Q: What are the target and the starting design, and how do they sit together?

The target, a phosphopantetheine-binding protein from Bacillota: MKMQRETIRQKVQEIAGKLFINTEPLEGAPDNFVHTYRMTSIDVLEFLLAIESEYEFEFEDDCLNENTLTDLNLLLNLIEAALKKRIVL

The starting antibody Fv: VH: QVQLVQSGAEVKKPGSSVKVSCKASGGTSKIYIISWVRQAPGQGLEWMGGILPVLNLANYAQKFQGRVTITADESTSTAYMELSSLRSEDTAVYYCARLRVINGAHFLDVWGKGTTVTVSS VL: QSVLTQPPSVSAAPGQKVTISCSGSSSLGDDFGVSWYQQLPGTAPKLLIYDNNKRASGIPDRFSGSKSGTSATLGITGLQTGDEADYYCGTLDTSSGNEIVFGGGTKLTVL

Modelled complex:
């Protein structure tokens, strides 16, 4: 069963809301949502690990960089790609 | 398995600064925080701050805000801690350690061997 | 100062059991877990327990952790002379920003 991108976005927003005092949606196109929402290094670590736990995968190192971890659309691309690999396997 | 290898001991004068390095090897994940913890002679452990190297994103303990700078060079898997305006009470062993988070629990699972910094006139 | 309070020292004979307490705020260990570290003389700390009661890899089951209310406890059974060390509890403190805080440490002497 394929995951819909909007369902993934909504779950990511739910995770962000549970982990941060800031409840504003992770939508629109902030250039760097880590900076925009003033996330600490611990906040970012908790966020990424909560995503990994939710979807039961690990982000691949080759795909991790400042752009893919701070741009919401690029982050959603990584999650979708990881889920496609699990389903095929 | 991850190993953290720290730079060698340093002797510094009051008013100067020190920069300690911590090289991570053996790990495959980029999602980790390198923390810095110091221990003065005969004293307990004191967390100074940490960095998420993949984003070069640091945060600091309130006590050290303004005096400590933590940076990282992802290409060499090395984190740095620089402490400025040194005083004799900054004489301590400085450890780097990897912070992990599992189900919300926060802990330091891998530690470097420590770098002794002595501040004396 | 955010404070995790530990007794400064405890002692027991080889083969006996000892407990080390770590007292904090009313929510100690609820959201962020308590961790325990062993520091042998002249060495770096080593993780023993995380998330209140989970043993780190390679740690024997004679080391245990628990939490009740405002207090966490490290238990050590079958004491060995090699257990003589300083022991620290730690947790995440969010009251003044996200910081890791440690207890003051407990020196275990095995007599």
């Amino acid at each position: 069963m394929k995951m819909q991108r909007e369902t993934i976005r909504q779950k990511v927003q739910e995770i962000a809301g549970k982990l941060f005092i800031n409840t504003e949606p992770l939508e629109g196109a902030p250039d760097n949502f880590v900076h925009t929402y003033r996330m600490t290094s611990i906040d970012v670590l908790e966020f990424l690990l909560a995503i990994e736990s939710e979807y039961e995968f690990e982000f691949e190192d080759d795909c991790l960089n400042e752009n893919t971890l701070t741009d919401l659309n690029l982050l959603l691309n990584l999650i979708e790609a990881a889920l496609k690999k699990r389903i095929v396997l | 398995q991850v190993q953290l290898v720290q730079s060698g001991a340093e002797v510094k004068k009051p008013g100067s600064s020190v920069k300690v390095s911590c090289k991570a090897s053996g790990g495959t994940s980029k999602i980790y925080i390198i923390s810095w913890v110091r221990q003065a002679p005969g004293q307990g452990l004191e967390w100074m701050g940490g960095i998420l190297p993949v984003l070069n994103l640091a945060n600091y303990a309130q006590k050290f805000q303004g005096r400590v700078t933590i940076t990282a060079d992802e290409s060499t898997s090395t984190a740095y801690m620089e402490l400025s305006s040194l005083r004799s009470e900054d004489t301590a062993v400085y450890y780097c350690a990897r912070l992990r988070v599992i189900n919300g629990a926060h802990f330091l699972d891998v530690w470097g061997k420590g770098t002794t910094v002595t501040v004396s006139s | 100062q955010s404070v995790l309070t530990q007794p400064p020292s405890v002692s027991a004979a080889p083969g006996q059991k000892v407990t080390i307490s770590c007292s904090g705020s009313s929510s100690l260990g609820d959201d962020f877990g308590v961790s325990w570290y062993q520091q042998l003389p002249g060495t770096a700390p080593k993780l023993l327990i995380y998330d209140n009661n989970k043993r780190a890899s390679g740690i024997p089951d004679r080391f245990s952790g628990s939490k009740s209310g405002t207090s966490a406890t490290l238990g050590i059974t079958g004491l060995q002379t090699g257990d003589e060390a300083d022991y620290y509890c730690g947790t995440l403190d969010t009251s003044s920003g996200n910081e890791i805080v440690f207890g003051g440490g407990t020196k275990l002497t095995v007599l």

A: The starting design has no reliable placement on the target. All structures and binding changes here are computed, not measured. Numbering runs sequentially along each chain; antibody residues carry VH or VL, and the rest are the target's.

Q: Does VH K30R, in CDR-H1, make a better predicted binder?

A: No, a worse one. Arginine keeps the positive charge, but neither version has a dependable pose to explain the difference.

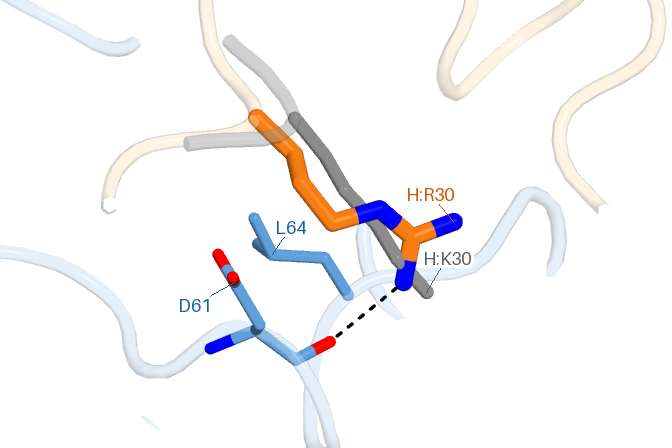
VH K30R with target D61 and L64, the old side chain in gray, the new in orange and target residues in blue. In every panel, a dashed line is a polar contact in that particular model; some don't hold up in repeat predictions, and the text doesn't count them.

Q: VH Y32N, in the same loop, would impair predicted recognition. True?

A: True. A small amide replaces an aromatic ring, though the lost contacts, if any, are unknown.

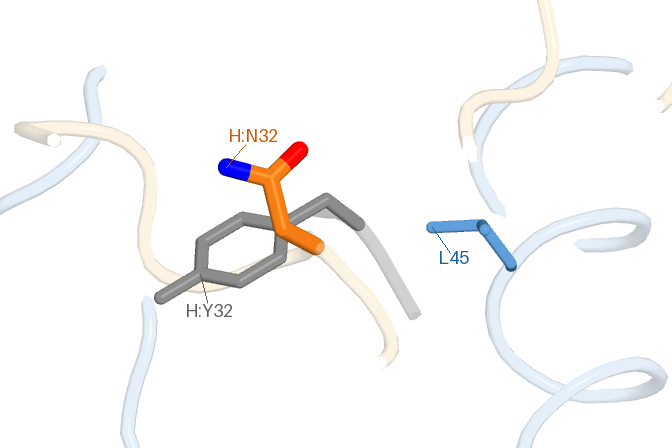
VH Y32N with target L45.

Q: Is VH L57P, in CDR-H2, predicted to improve on the working design?

A: No, it is a step backward. The pose stays uncertain; proline may constrain the loop or offer too little nonpolar reach.

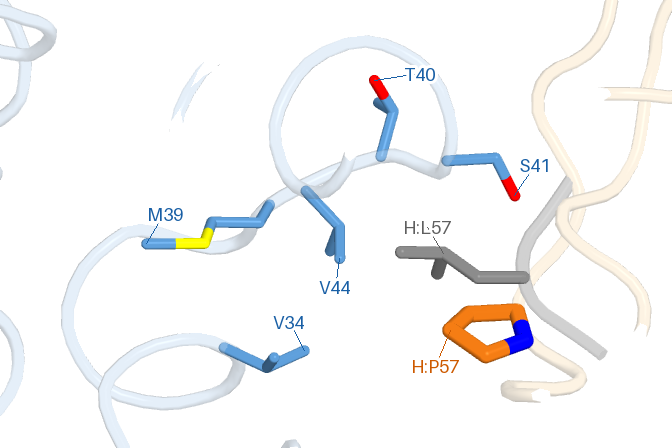
VH L57P with target T40, S41 and V44.

Q: Does VH I31H, in CDR-H1, hurt predicted binding?

A: Yes. No clear pose emerges, but a polar ring may be a poor substitute for an aliphatic side chain here.

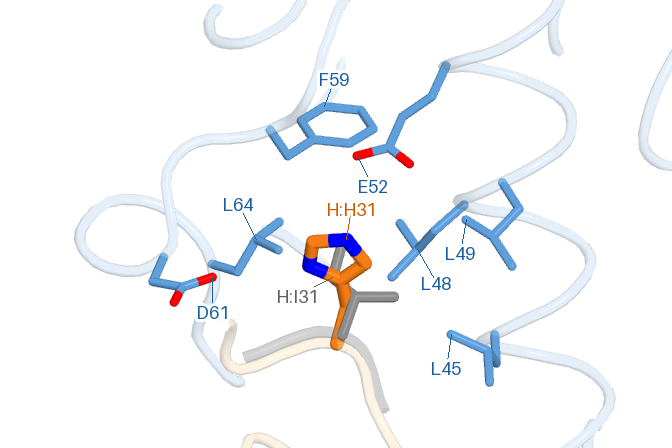
VH I31H with target L45, L48 and L49.

Q: Should VH I31T be considered a predicted gain in binding?

A: No, a loss, again without a settled pose. Threonine keeps isoleucine's branching but is smaller and more polar, hinting that this position prefers hydrophobic bulk.

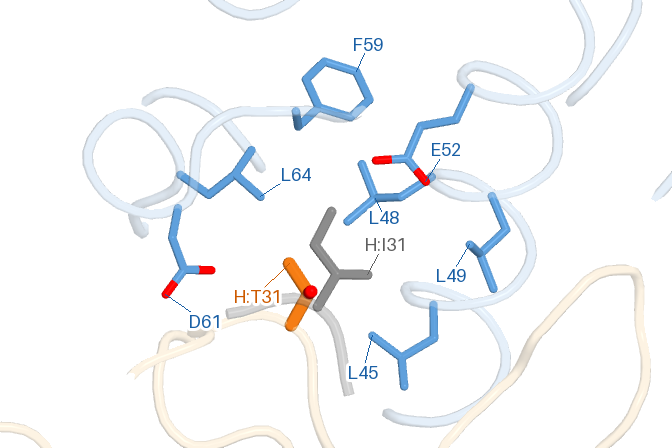
VH I31T with target L45, L48 and L49.

Q: Does VH L52I, in CDR-H2, make a better predicted binder?

A: No, a worse one. Only the branch point moves, so shape may matter, but there are no trustworthy contacts to confirm it.

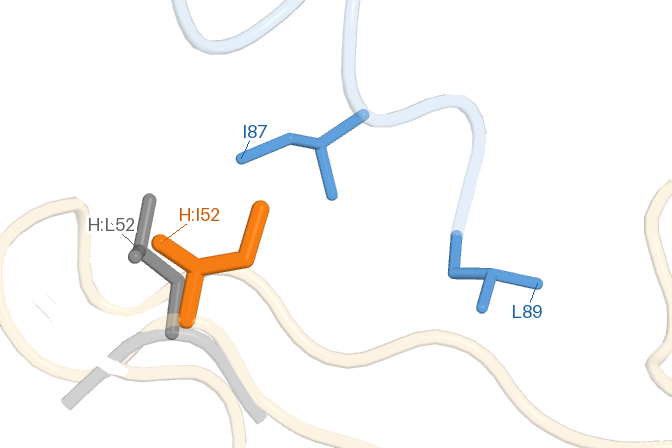
VH L52I with target I87 and L89, the old binder overlaid on the new pose.

Q: VH S29R replaces a CDR-H1 serine with no established contacts. It would impair predicted recognition. True?

A: Not true; recognition is predicted to improve, and a credible pose appears. The arginine forms salt bridges with E52 and E58, lies against E58 and hydrogen-bonds to the F59 backbone. Its length and positive charge probably anchor the loop on this acidic patch. This becomes the working design.

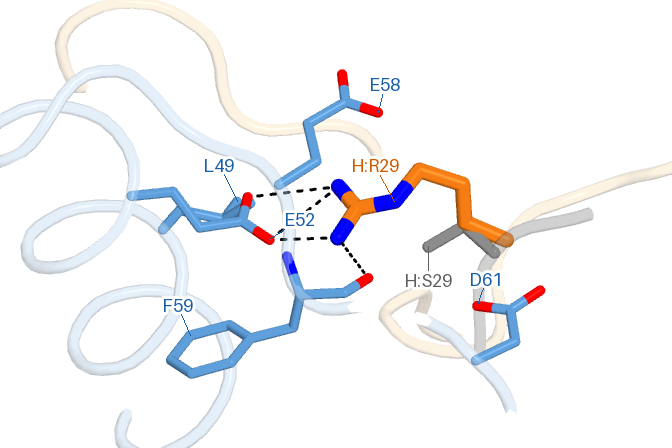
VH S29R with target E52, E58 and F59.

Q: VL N98, in CDR-L3, touches I42 and hydrogen-bonds to D43. Is VL N98M predicted to be an improvement?

A: No, it is roughly equal. Methionine gives up the hydrogen bond and rests against T40, I42 and D43, so the added packing may offset the loss. The asparagine stays.

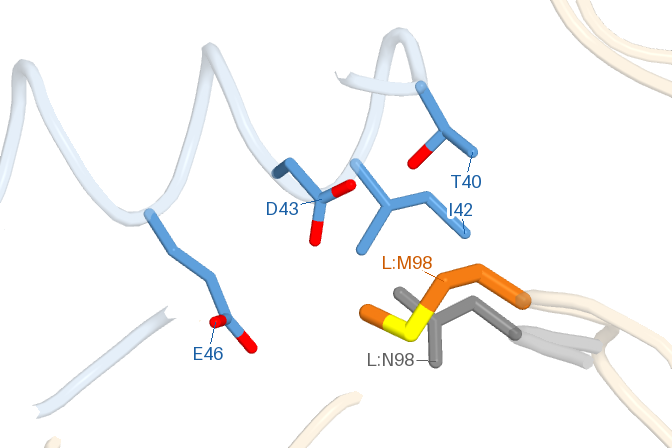
VL N98M with target T40, I42 and D43.

Q: VH R29 holds E52, E58 and F59, while VH Y32 only grazes L45. Does VH R29Q/Y32H hurt predicted binding?

A: Yes, and the pose becomes uncertain again. Neutral glutamine cannot form the salt bridges, a likely cause, though the histidine may share the blame.

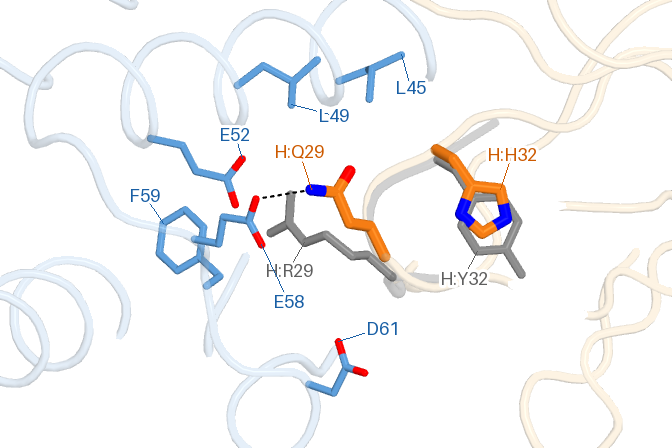
VH R29Q/Y32H with target L45, E52, E58 and F59.

Q: In CDR-H2, VH L52 contacts S41 and V44, and VH L55 contacts V44, E66, L69 and T70. Should VH L52I/L55I count as a predicted gain?

A: No, it is a large loss, with no reliable pose left. Branching closer to the backbone may spoil the fit around V44. VH L52I already fares poorly alone in the starting design, making it a suspect, but this mutant cannot separate the two mutations.

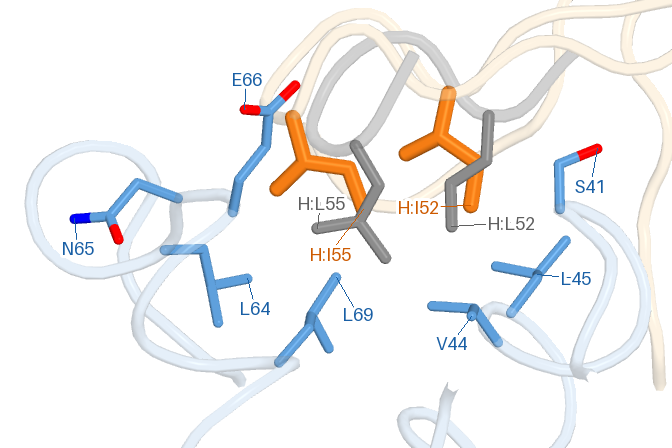
VH L52I/L55I with target S41, V44, E66 and L69.

Q: VH V101, in CDR-H3, sits against L45 and L49. Does VH V101I make a better predicted binder?

A: Yes. Isoleucine keeps both leucines and also reaches E46, although VH I31 loses contact with F59 and L64. The extra carbon probably covers this helix face more fully. The working design now carries VH S29R/V101I.

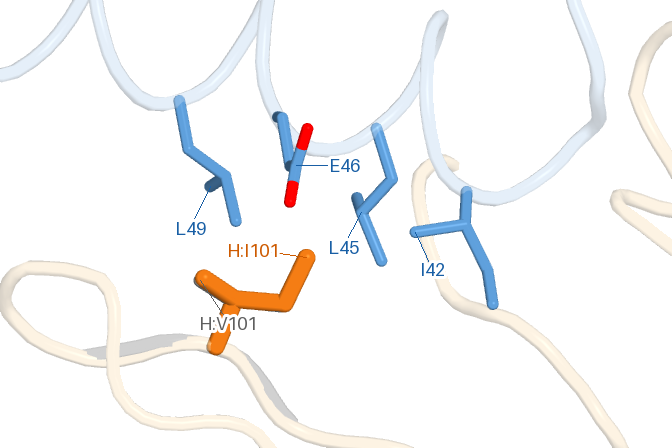
VH V101I with target L45, E46 and L49.

Q: VH V54, in CDR-H2, touches N65 and L69, and VL N98 meets I42 and D43. VH V54Y/VL N98I would impair predicted recognition. True?

A: True, and severely. Tyrosine contacts L64 instead, while isoleucine keeps I42 but cannot hydrogen-bond to D43. VH I31 regains F59 and L64, and VL L92 picks up I42, but hydrogen bonds from VH R29 and VH K30 to the F59 and L64 backbones disappear. Since methionine is tolerated at VL 98, the bulky tyrosine may be shifting the interface, though neither mutation is tested alone.

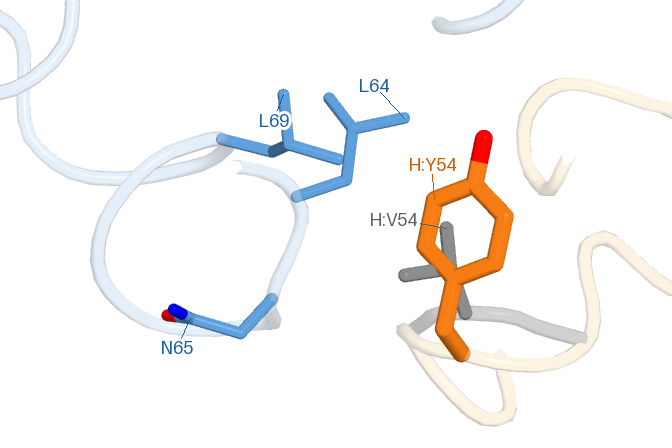
VH V54Y with target L64, N65 and L69.

Q: VH L57 lies against T40 and S41. Is VH L57A predicted to improve on the working design?

A: No, it is a big step backward, and the pose is no longer dependable. Alanine probably cannot reach the start of the target helix. Together with the proline result, this suggests a need for leucine's length.

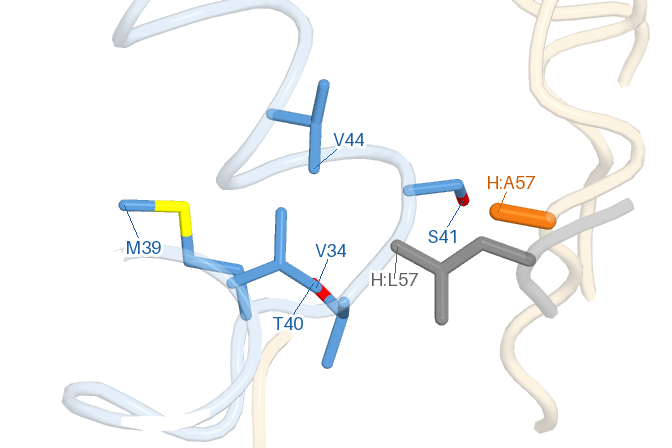
VH L57A with target T40, S41 and V44.

Q: VH I31 now rests on L48. Does VH I31V hurt predicted binding?

A: Yes. Valine touches L64 instead of L48, and VH K30 stops packing against L64. VH R29 gains a salt bridge to D61, apparently without compensating. As with threonine, the side chain may be too short.

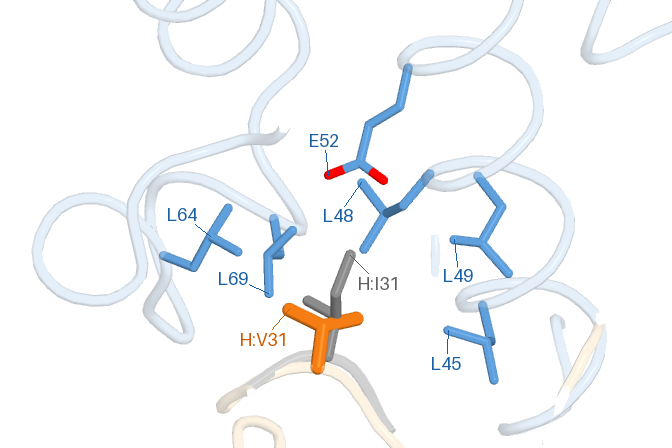
VH I31V with target L48 and L64.

Q: VH I31 touches L48, and VH L55 touches V44, E66, L69 and T70. Should VH I31L/L55I count as a predicted gain?

A: Yes. VH L31 spans L45 and L48, VH I55 keeps V44 and E66 while trading L69 and T70 for N65, and VH L52 gains L45. VH K30 loses its contact with L64 and its hydrogen bonds to the D61 and L64 backbones. Fuller coverage of the helix's leucines may outweigh that, but neither mutation can take sole credit. Isoleucine is evidently acceptable at VH 55 here, adding to the suspicion of VH L52I. Both mutations join the working design.

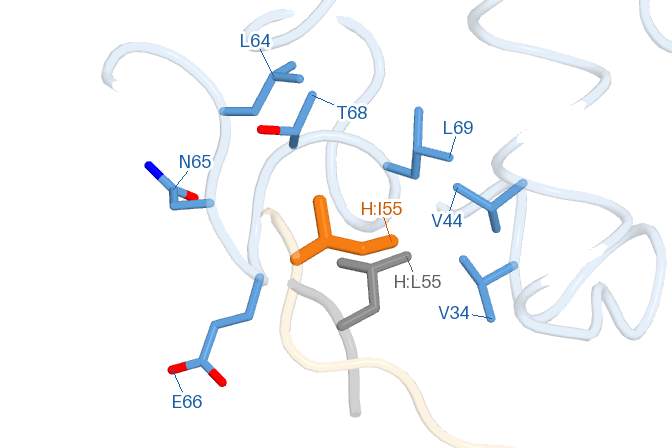
VH L55I with target V44, N65, E66 and L69.

Q: VH I33, in CDR-H1, contacts S41, I42 and L45. Does VH I33Y make a better predicted binder?

A: No, it is about the same. Tyrosine keeps those contacts and adds a hydrogen bond to S41. VH V54 and VH I55 gain L69, while VH I55 loses N65 and VH L57 loses V44. These changes may cancel out, and the isoleucine stays.

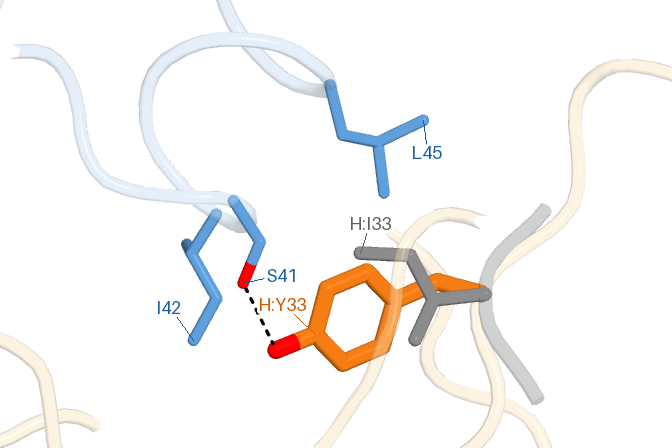
VH I33Y with target S41, I42 and L45.

Q: Which design is best overall?

A: The one carrying VH S29R/I31L/L55I/V101I. It is predicted to bind far better than the start, with moderate confidence in its interface.

Its sequence: VH: QVQLVQSGAEVKKPGSSVKVSCKASGGTRKLYIISWVRQAPGQGLEWMGGILPVINLANYAQKFQGRVTITADESTSTAYMELSSLRSEDTAVYYCARLRIINGAHFLDVWGKGTTVTVSS VL: QSVLTQPPSVSAAPGQKVTISCSGSSSLGDDFGVSWYQQLPGTAPKLLIYDNNKRASGIPDRFSGSKSGTSATLGITGLQTGDEADYYCGTLDTSSGNEIVFGGGTKLTVL

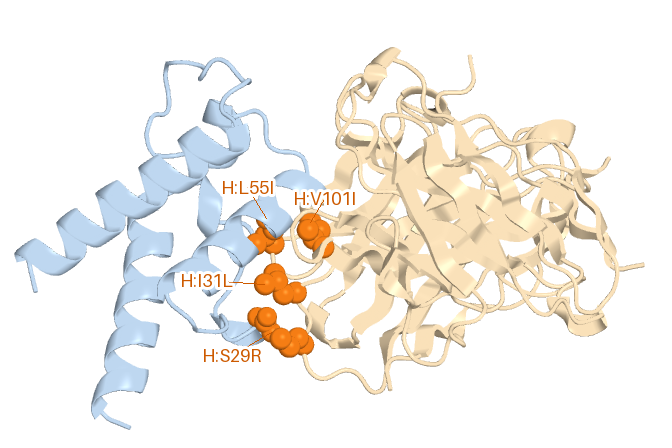
The whole final complex, with the target in pale blue, the binder in pale orange and side chains that differ from the start as orange spheres.

Q: What does this target want from a binder?

A: The predictions favor a long, positive side chain at VH 29 against E52 and E58, beside a hydrophobic surface covering the helix from S41 to L49. That surface comes from leucine at VH 31, 52 and 57 and isoleucine at VH 33, 55 and 101, with VL L92 on I42. At the edges, VH V54 meets L64 and the N65 backbone, VH N59 hydrogen-bonds to S41, and VL N98 to T40 and D43. Tyrosine at VH 33 and methionine at VL 98 are each tolerated.

They disfavor smaller or polar residues at VH 31, alanine or proline at VH 57, and isoleucine at VH 52. VH K30R and VH Y32N also fare poorly, for unclear reasons. Losing the charge at VH 29 and adding bulk at VH 54 look risky, though that evidence comes partly or wholly from paired mutations.